# Fitting a helical minibinder to bacteriohemerythrin

A protein surface that mixes exposed hydrocarbon, backbone amides and charges of both signs makes conflicting demands on a partner. Covering the nonpolar groups displaces water, but any polar group buried alongside them needs a replacement for the water it loses. The site considered here, formed by helices and loops of bacteriohemerythrin from Plebeiobacterium, poses this problem to a 91-residue minibinder.

Target sequence: MAIIKWNESYNLNIKIIDEQHKKLVDMINEFYLEIQNKSSNELIGDLIKKMKEYISFHFKTEEELLERSGYKNLLEHKVKHKEFTDKVANLEERFLNGRMVLSFEITNFLKDWLITHIQKSDKDYVSSVLN

Starting binder: MDEEERRRALEFLRKLKELLRDFERKKDTREEIITLLKLAVADFRDLFSGEISEQFEEAFRDVISGRLDARSMIKLMIRILDKMIDELLSQ

Predicted starting complex, target first:
């Protein structure tokens, strides 16, 4: 019943980042499960809020690592982080104000973003951080 | 339907169509597609009634049984939305 199954290819071998990515996967899978169980809007809203907060915490951790490593594409990476943060805030605002937000829209967005973030954006910085 | 209601309906259907086109372009596995289609069918049941929602549910049953390819169901959903958009534009 999980929408994201952890795959070995998601490991960047940067322990703190791998741990935070696994936590994000768990949160997205919990969100999917609660939608399937038709949980209350209050519980679903709390999950969106918790994901938004953890995402901000995770992005701060990543950006600090990238700054320390001298990763040359840090500004581009931050732009992608901001775009995602703004989208999550928009979805949360629409949900809390009773505007229509499709379960498919939120779930697909979170899944695609996290997988793409790990496999494309984050893999680009691994050599800078580990060297 | 007044002009404001038609405008909102068109914007909504066009948004749904774009979401499905983005989904169609992804290289998800069959299982990943089915997982997301289950959510989409449930959303569309709440949004559409009668024959339209039954078409989506029948298509999903066909995907589960192997009678319909999962990506073909995405295309079918887009075609139904296009028909609904065309009907609104012809009013």
């Amino acid at each position: 019943m999980a929408i994201i199954k952890w795959n070995e290819s998601y490991n960047l071998n940067i322990k703190i980042i791998d741990e935070q990515h696994k936590k994000l996967v768990d949160m997205i899978n919990e969100f999917y499960l609660e939608i399937q169980n038709k949980s209350s809007n209050e519980l679903i809203g709390d999950l969106i809020k918790k994901m938004k907060e953890y995402i901000s915490f995770h992005f701060k951790t990543e950006e600090e690592l990238l700054e320390r490593s001298g990763y040359k594409n840090l500004l581009e990476h931050k732009v992608k982080h901001k775009e995602f943060t703004d989208k999550v805030a928009n979805l949360e605002e629409r949900f809390l104000n009773g505007r229509m937000v499709l379960s498919f829209e939120i779930t697909n967005f979170l899944k695609d973003w996290l997988i793409t973030h790990i496999q494309k954006s984050d893999k680009d910085y691994v050599s800078s951080v580990l060297n | 339907m007044d002009e404001e209601e038609r405008r909102r309906a068109l914007e909504f259907l066009r948004k749904l169509k774009e979401l499905l086109r983005d989904f169609e372009r992804k290289k998800d596995t069959r299982e990943e597609i089915i997982t997301l289609l289950k959510l989409a069918v449930a959303d569309f049941r709440d949004l559409f009634s009668g024959e339209i929602s039954e078409q989506f549910e029948e298509a999903f049953r066909d995907v589960i049984s192997g009678r319909l390819d999962a990506r073909s169901m995405i295309k079918l959903m887009i075609r139904i939305l296009d028909k609904m958009i065309d009907e609104l534009l012809s009013q």

All structures and binding outcomes below come from computation, and none has been measured. Each design adds mutations to the template, meaning the best binder so far, and is judged against it.

## D28P+L36W

In the starting binder, loop residue Asp28 forms a salt bridge with target Lys111 and lies near the like charge of Asp112. Leu36, on helix 2, rests against target Ile3, Phe104 and Asn108. When proline and tryptophan replace them, predicted binding weakens, and the template stays.

No reliable bound arrangement emerges, so there are no new contacts to inspect. The indole may be too bulky, or the lost carboxylate and stiffened loop may be responsible.

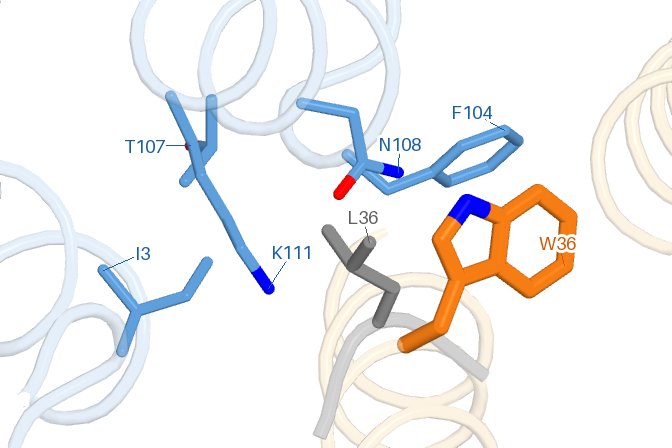
L36W among target Ile3, Phe104, Thr107 and Asn108, with the old side chain gray, the new one orange and target residues blue. Only one of the repeated predictions is pictured each time, with dashes for its possible hydrogen bonds; some don't hold up in repeat predictions, and the text doesn't count them.

## L19V+T35A+L47Y

Leu19, on binder helix 1, touches target Glu105. On helix 2, Thr35 meets target Ile3 and Tyr32, and Leu47 meets target Leu102. The three mutations are expected to strengthen the complex, and this design becomes the template.

Val19 now lies against target Phe104 and Asn108, while Ala35 only grazes Tyr32. Tyr47 covers target Met100 and hydrogen-bonds to the Val101 backbone, and binder Phe12 shifts from Met100 to Leu102 and Phe104. A closer fit around this nonpolar patch plausibly helps, though no single mutation can be credited.

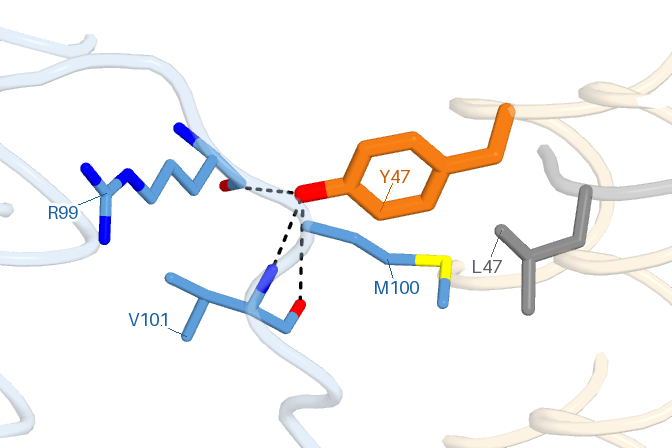
L47Y beside target Arg99, Met100 and Val101, with the old binder laid onto the new pose.

## D46Y

Asp46, on binder helix 2, has no persistent contact with the target. For tyrosine here, the short answer is likely better binding, and the mutation is carried forward.

Tyr46 hydrogen-bonds to target Asn41, and binder Lys15 gains contact with target Phe104. The longer side chain seems to span a gap that aspartate cannot.

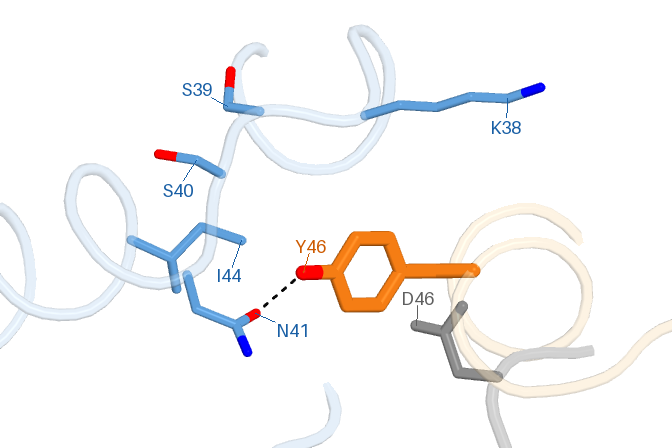
D46Y near target Lys38, Ser39, Ser40 and Asn41.

## Y46D+Y47N

Both binder tyrosines give way to small polar residues. In the template, Tyr46 bonds to target Asn41, while Tyr47 touches target Met100 and Leu102 and bonds to the Val101 backbone. The computed verdict is a loss, so the tyrosines remain.

Asp46 finds no lasting partner, Asn47 only brushes Met100 and Leu102, and binder Arg8 leaves Met100. Undoing the previous gain probably explains some of the loss, and removing the ring at position 47 may add to it.

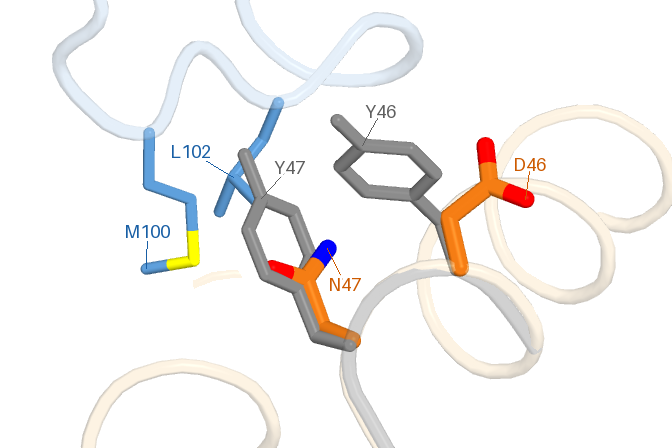
Y46D+Y47N with target Met100 and Leu102, the old binder superimposed on the new pose.

## A35S+D43E

On binder helix 2, Ala35 makes no steady contact. Asp43 sits against target Leu102 and Ser103, hydrogen-bonding to the Ser103 side chain and to the backbone of Ser103 and Phe104. With serine and glutamate in their places, the interface is predicted to be far worse than the template's, and neither is kept.

The binder cannot be placed with confidence. Glutamate preserves the charge, but its extra methylene could push the carboxylate out of register with those donors. A contribution from Ser35 cannot be excluded.

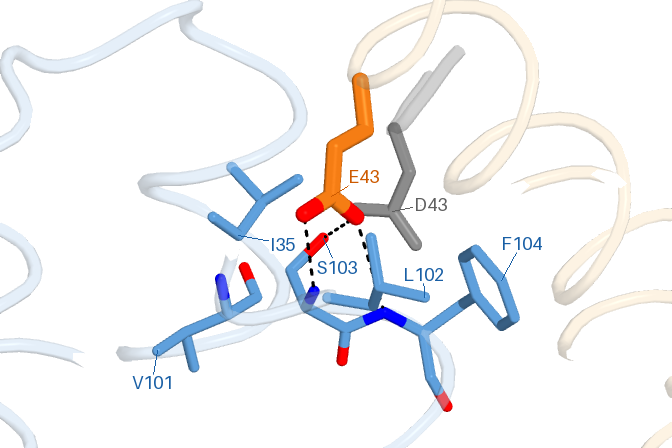
D43E beside target Leu102, Ser103 and Phe104.

## R8M+V19D+D43T

Binder Arg8, on helix 1, touches target Met100; Val19 covers target Phe104 and Asn108; and Asp43 bonds to target Ser103 and Phe104. Given these three mutations, binding is expected to be greatly diminished, and the template stands.

Again the bound geometry is unresolved. Asp19 would bring a charge against an aromatic ring, and Thr43 would lack the carboxylate that accepts several hydrogen bonds. Either could be costly.

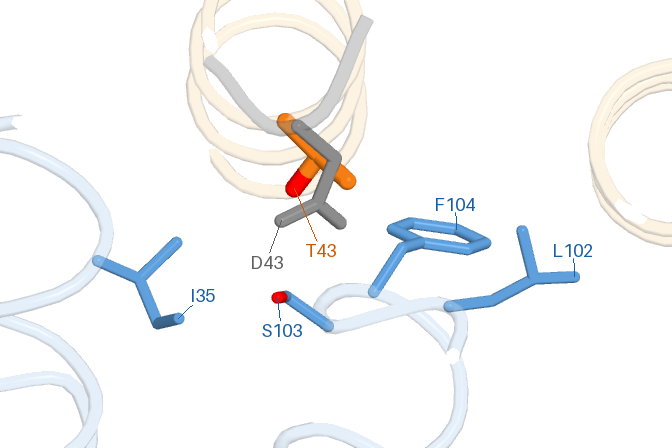
D43T with target Ile35, Leu102, Ser103 and Phe104.

## F12W+L16W

On binder helix 1, Phe12 contacts target Leu102 and Phe104, and Leu16 also meets Phe104. When both become tryptophan, modelled binding weakens, and the pair is set aside.

Trp12 touches target Met100 and Leu102, and Trp16 touches Leu102 and Phe104. Some contacts appear elsewhere, but binder Arg8 and Glu11 lose Met100, and Lys15 loses Phe104. The larger rings may reseat the helix less favorably, even though they offer more nonpolar surface.

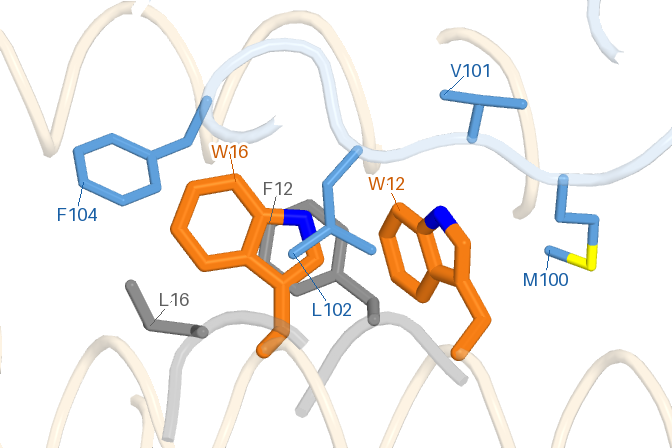
F12W+L16W near target Met100, Leu102 and Phe104.

## F12Y+V19I

This design adds a hydroxyl to binder Phe12, which faces target Leu102 and Phe104, and a carbon to Val19, which faces target Phe104 and Asn108. The pair is expected to weaken the complex and is not adopted.

Tyr12 keeps the same partners, while Ile19 retains Phe104 and trades Asn108 for Glu105. These small differences do not clearly explain the loss. A poorly solvated hydroxyl and crowding at position 19 are both possible.

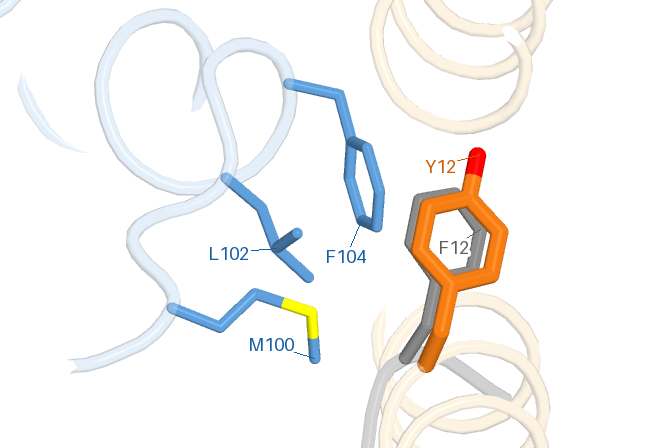
F12Y beside target Met100, Leu102 and Phe104.

## K26R

Lys26, at the end of binder helix 1, forms a salt bridge with target Asp112. In brief, the prediction for arginine is better binding, and it enters the template.

Arg26 keeps the bridge, hydrogen-bonds to target Asn108 and lies against Asp112 and Lys111, despite the latter's like charge. Binder Asp22 also bonds to Asn108 and Arg25 pairs with Asp112, although Tyr46 loses its bond to target Asn41. The broad guanidinium group, with its several donors, probably supports a richer polar network than lysine can.

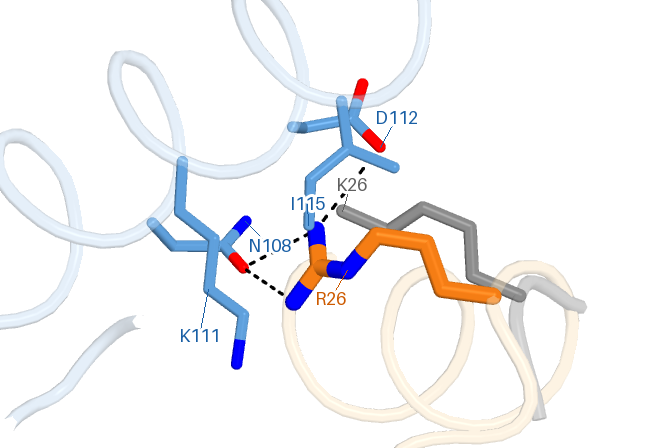
K26R near target Asn108, Lys111 and Asp112, with the old binder laid onto the new pose.

## L39M

Leu39, midway along binder helix 2, contacts target Tyr32, Ile35, Gln36, Phe104 and Thr107. The computed verdict on methionine is neutral, so leucine stays.

Met39 keeps target Tyr32, Phe104 and Thr107, and exchanges Ile35 and Gln36 for Ile3. The position appears to accept either of these similarly sized nonpolar side chains, with gains and losses roughly cancelling.

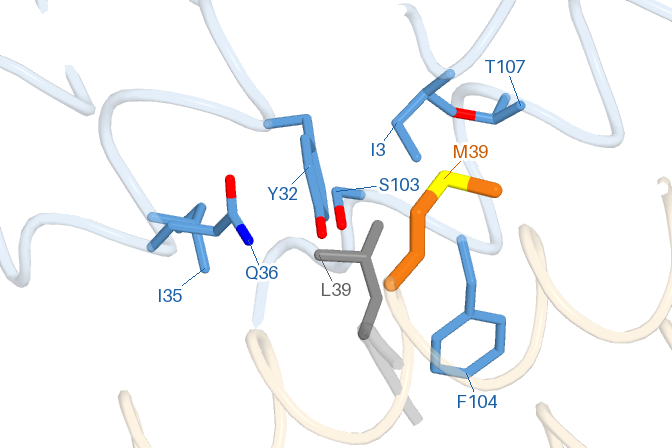
L39M among target Ile3, Tyr32, Ile35, Phe104 and Thr107.

## A40L

Ala40, also on binder helix 2, presents its methyl group to target Phe104. With leucine there, the modelled interface is far worse than the template's, and alanine is retained.

No dependable pose is found. Since this mutation stands alone, the loss belongs to position 40. The likely cause is steric: where a methyl already reaches the ring, three more carbons may have nowhere to go.

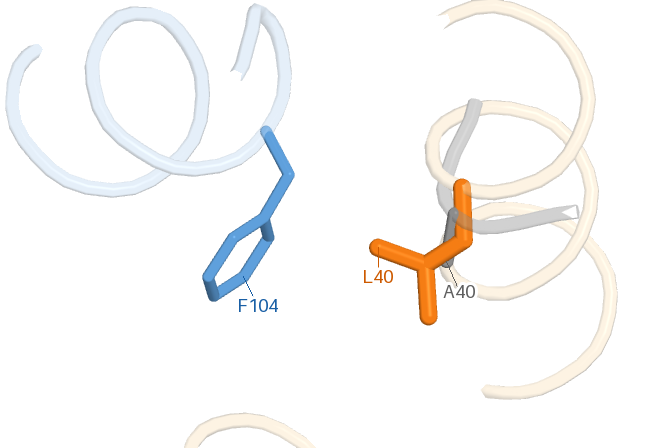
A40L beside target Phe104.

## V19T+R25Y

On binder helix 1, Val19 touches target Phe104 and Asn108, and Arg25 pairs with target Asp112. Given threonine and tyrosine at these positions, diminished binding is expected, and the template is unchanged.

Thr19 keeps valine's partners, but Tyr25 makes no stable contact, and binder Asp22 loses its bond to Asn108. The missing salt bridge is a plausible cause, as is a hydroxyl placed beside Phe104.

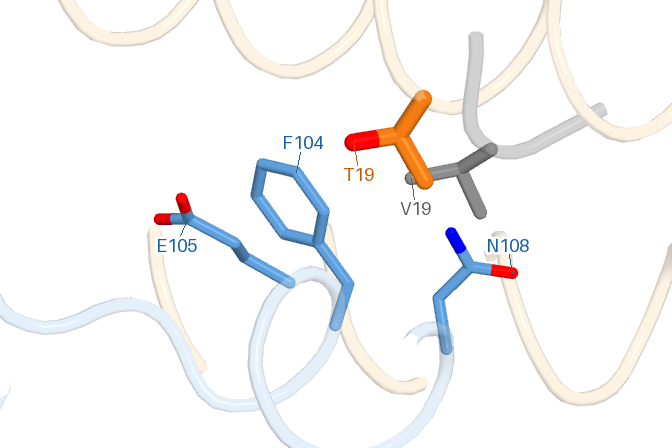
V19T with target Phe104, Glu105 and Asn108.

## R26E

This mutation reverses the charge of binder Arg26, which bonds to target Asn108, lies along Lys111 and pairs with Asp112. When it is introduced, predicted binding weakens, so arginine stays.

Glu26 is left facing the like charge of Asp112, and the links from binder Asp22 to Asn108 and from Arg25 to Asp112 disappear. Taken together, the three residues tried here suggest that position 26 responds more to target Asp112 than to neighboring Lys111.

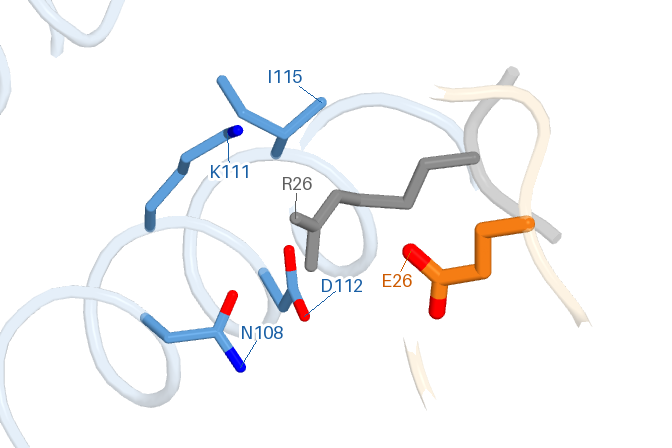
R26E near target Asn108, Lys111, Asp112 and Ile115.

## V19I+L36R

Binder Val19 and Leu36 both touch target Phe104 and Asn108, and Leu36 also reaches Ile3 and Thr107. The short answer for this pair is likely much worse binding, and it is dropped.

The complex has no trustworthy geometry. Arg36 would carry a charge into largely nonpolar surroundings, which may be the main penalty, but Ile19 has already appeared in a weaker design and could contribute.

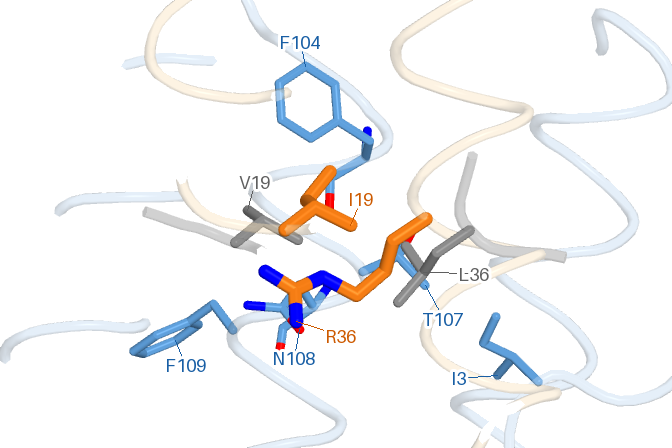
V19I+L36R laid onto the earlier design's pose, with target Ile3, Phe104, Thr107 and Asn108.

## L36M+A42R

Binder Leu36 sits among target Ile3, Phe104, Thr107 and Asn108, whereas Ala42, farther along helix 2, has no regular partner. The computed verdict on methionine and arginine is a gain, and both join the template.

Met36 preserves leucine's contacts. Arg42 lies against target Ile35 and hydrogen-bonds to the backbone of Ile35 and Ser39, while binder Tyr46 settles against target Asn41. Arginine's reach to backbone carbonyls is an attractive explanation, although a better fit by flexible methionine is also possible.

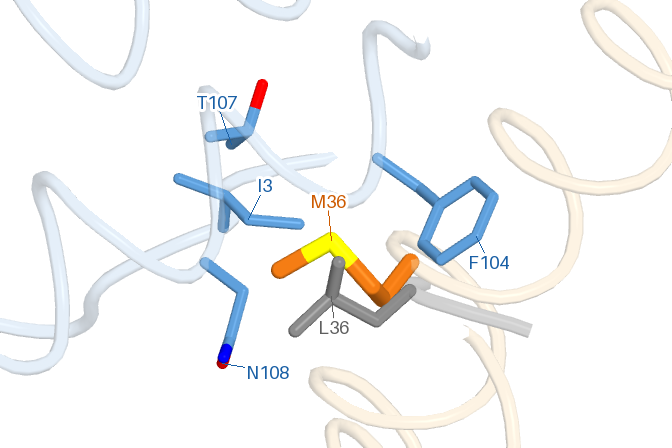
L36M among target Ile3, Phe104, Thr107 and Asn108.

## T29D+K83S

Neither Thr29, in the binder loop between helices 1 and 2, nor Lys83, on helix 4, contacts the target consistently. With aspartate and serine, the interface is predicted to be better than the template's, and both are carried forward.

Asp29 forms a salt bridge with target Lys5, which binder Glu31 now also rests against, and Leu39 gains target Ile3. Ser83 remains out of contact. The new charge pair is the visible candidate for the gain, but removing Lys83 could act indirectly.

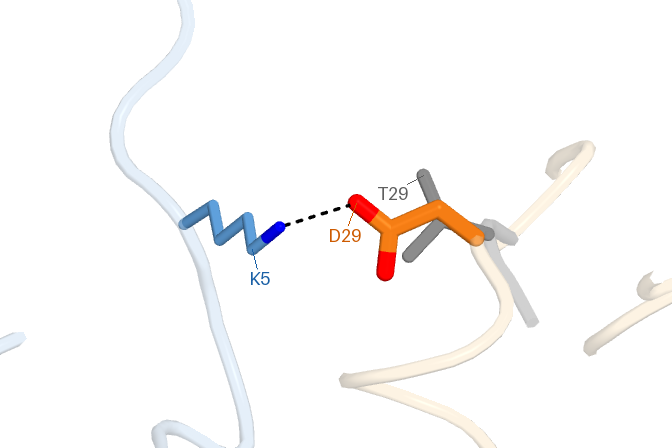
T29D beside target Lys5.

## V19I+E31Q

Binder Val19 faces target Phe104 and Asn108. Glu31, early in helix 2, touches target Met1 and forms a salt bridge with Lys5. Given isoleucine and glutamine, binding is expected to be sharply diminished, and the template stands.

Ile19 adds contact with target Glu105, while Gln31 scarcely reaches Lys5, and binder Ile34 loses Met1. Neutralizing Glu31 may loosen the hold on the target's N-terminus. Yet every design containing Ile19 has fared worse, so the two effects cannot be separated.

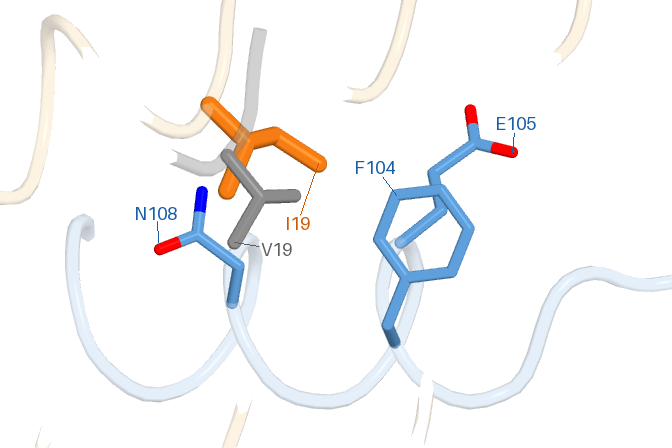
V19I with target Phe104, Glu105 and Asn108.

## D43N

Binder Asp43 lies against target Leu102, Ser103 and Phe104, bonding to the serine hydroxyl and the backbone of the latter two. Asparagine has nearly the same shape but no charge. It is expected to weaken the complex greatly and is not kept.

Asn43 still touches Phe104, but of the hydrogen bonds only that to the Ser103 backbone survives. An amide replaces one accepting oxygen with a donor, which probably mismatches the NH groups exposed at the start of this target helix. A need for a precisely placed carboxylate also fits the glutamate and threonine designs.

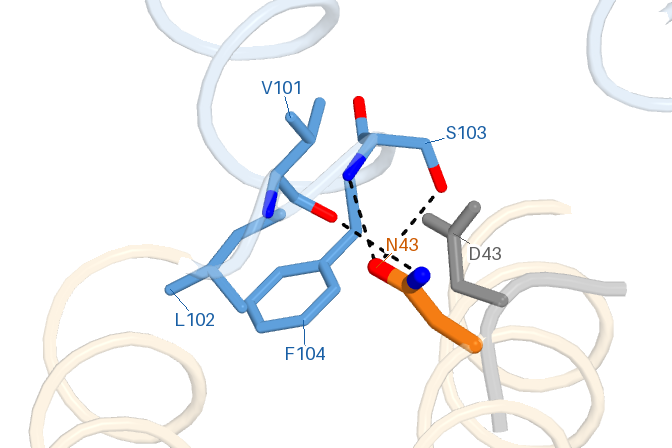
D43N beside target Val101, Leu102, Ser103 and Phe104.

## R25Q+D43K

Binder Arg25 pairs with target Asp112, and Asp43 accepts hydrogen bonds from target Ser103 and Phe104. In brief, the prediction for glutamine and lysine is much worse binding, and neither is adopted.

No credible pose results. Lysine would bring a long, positive donor to a site already rich in donors, and Gln25 cannot form a salt bridge. The asparagine result suggests that losing Asp43 could alone account for a large decline.

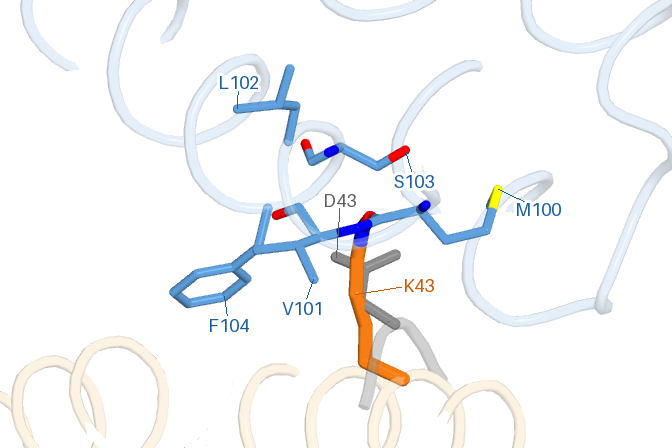
D43K near target Met100, Leu102, Ser103 and Phe104.

## The final design

The best design overall is the template established by T29D+K83S. It carries L19V+K26R+T29D+T35A+L36M+A42R+D46Y+L47Y+K83S, has a confidently modelled interface, and is predicted to bind far better than the starting binder.

Final sequence: MDEEERRRALEFLRKLKEVLRDFERRKDDREEIIAMLKLAVRDFRYYFSGEISEQFEEAFRDVISGRLDARSMIKLMIRILDSMIDELLSQ

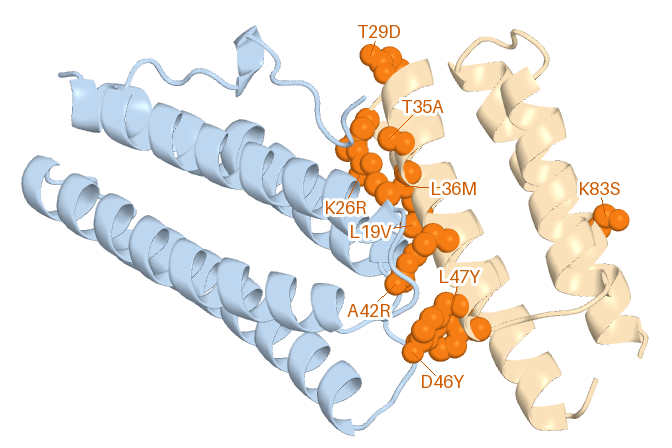
The whole final complex, with the target pale blue, the binder pale orange and side chains that differ from the start as orange spheres.

## What this target wants from a binder

The predictions favor a close nonpolar fit around target Phe104, supplied by binder Phe12, Leu16, Val19, Met36, Leu39 and Ala40. Position 40 appears to need a small side chain, whereas 36 and 39 accommodate leucine or methionine. Beside this core, the clearest polar preference is aspartate at binder position 43, accepting hydrogen bonds from target Ser103 and Phe104.

At the rim, the predictions favor complementary charge and long reach: arginine at binder position 26, and probably 25, toward target Asp112, and acids at 29 and 31 toward target Lys5. Binder Arg42, Tyr46 and Tyr47 extend to the target loops around Asn41 and Met100. Of these rim choices, only Arg26 and Tyr46 are supported by single mutations.

The changes most clearly to avoid are replacing Asp43, enlarging Ala40 and making position 26 acidic. Combined mutations also argue, less decisively, against tryptophan or arginine at 36, larger rings at 12 and 16, and isoleucine or polar residues at 19.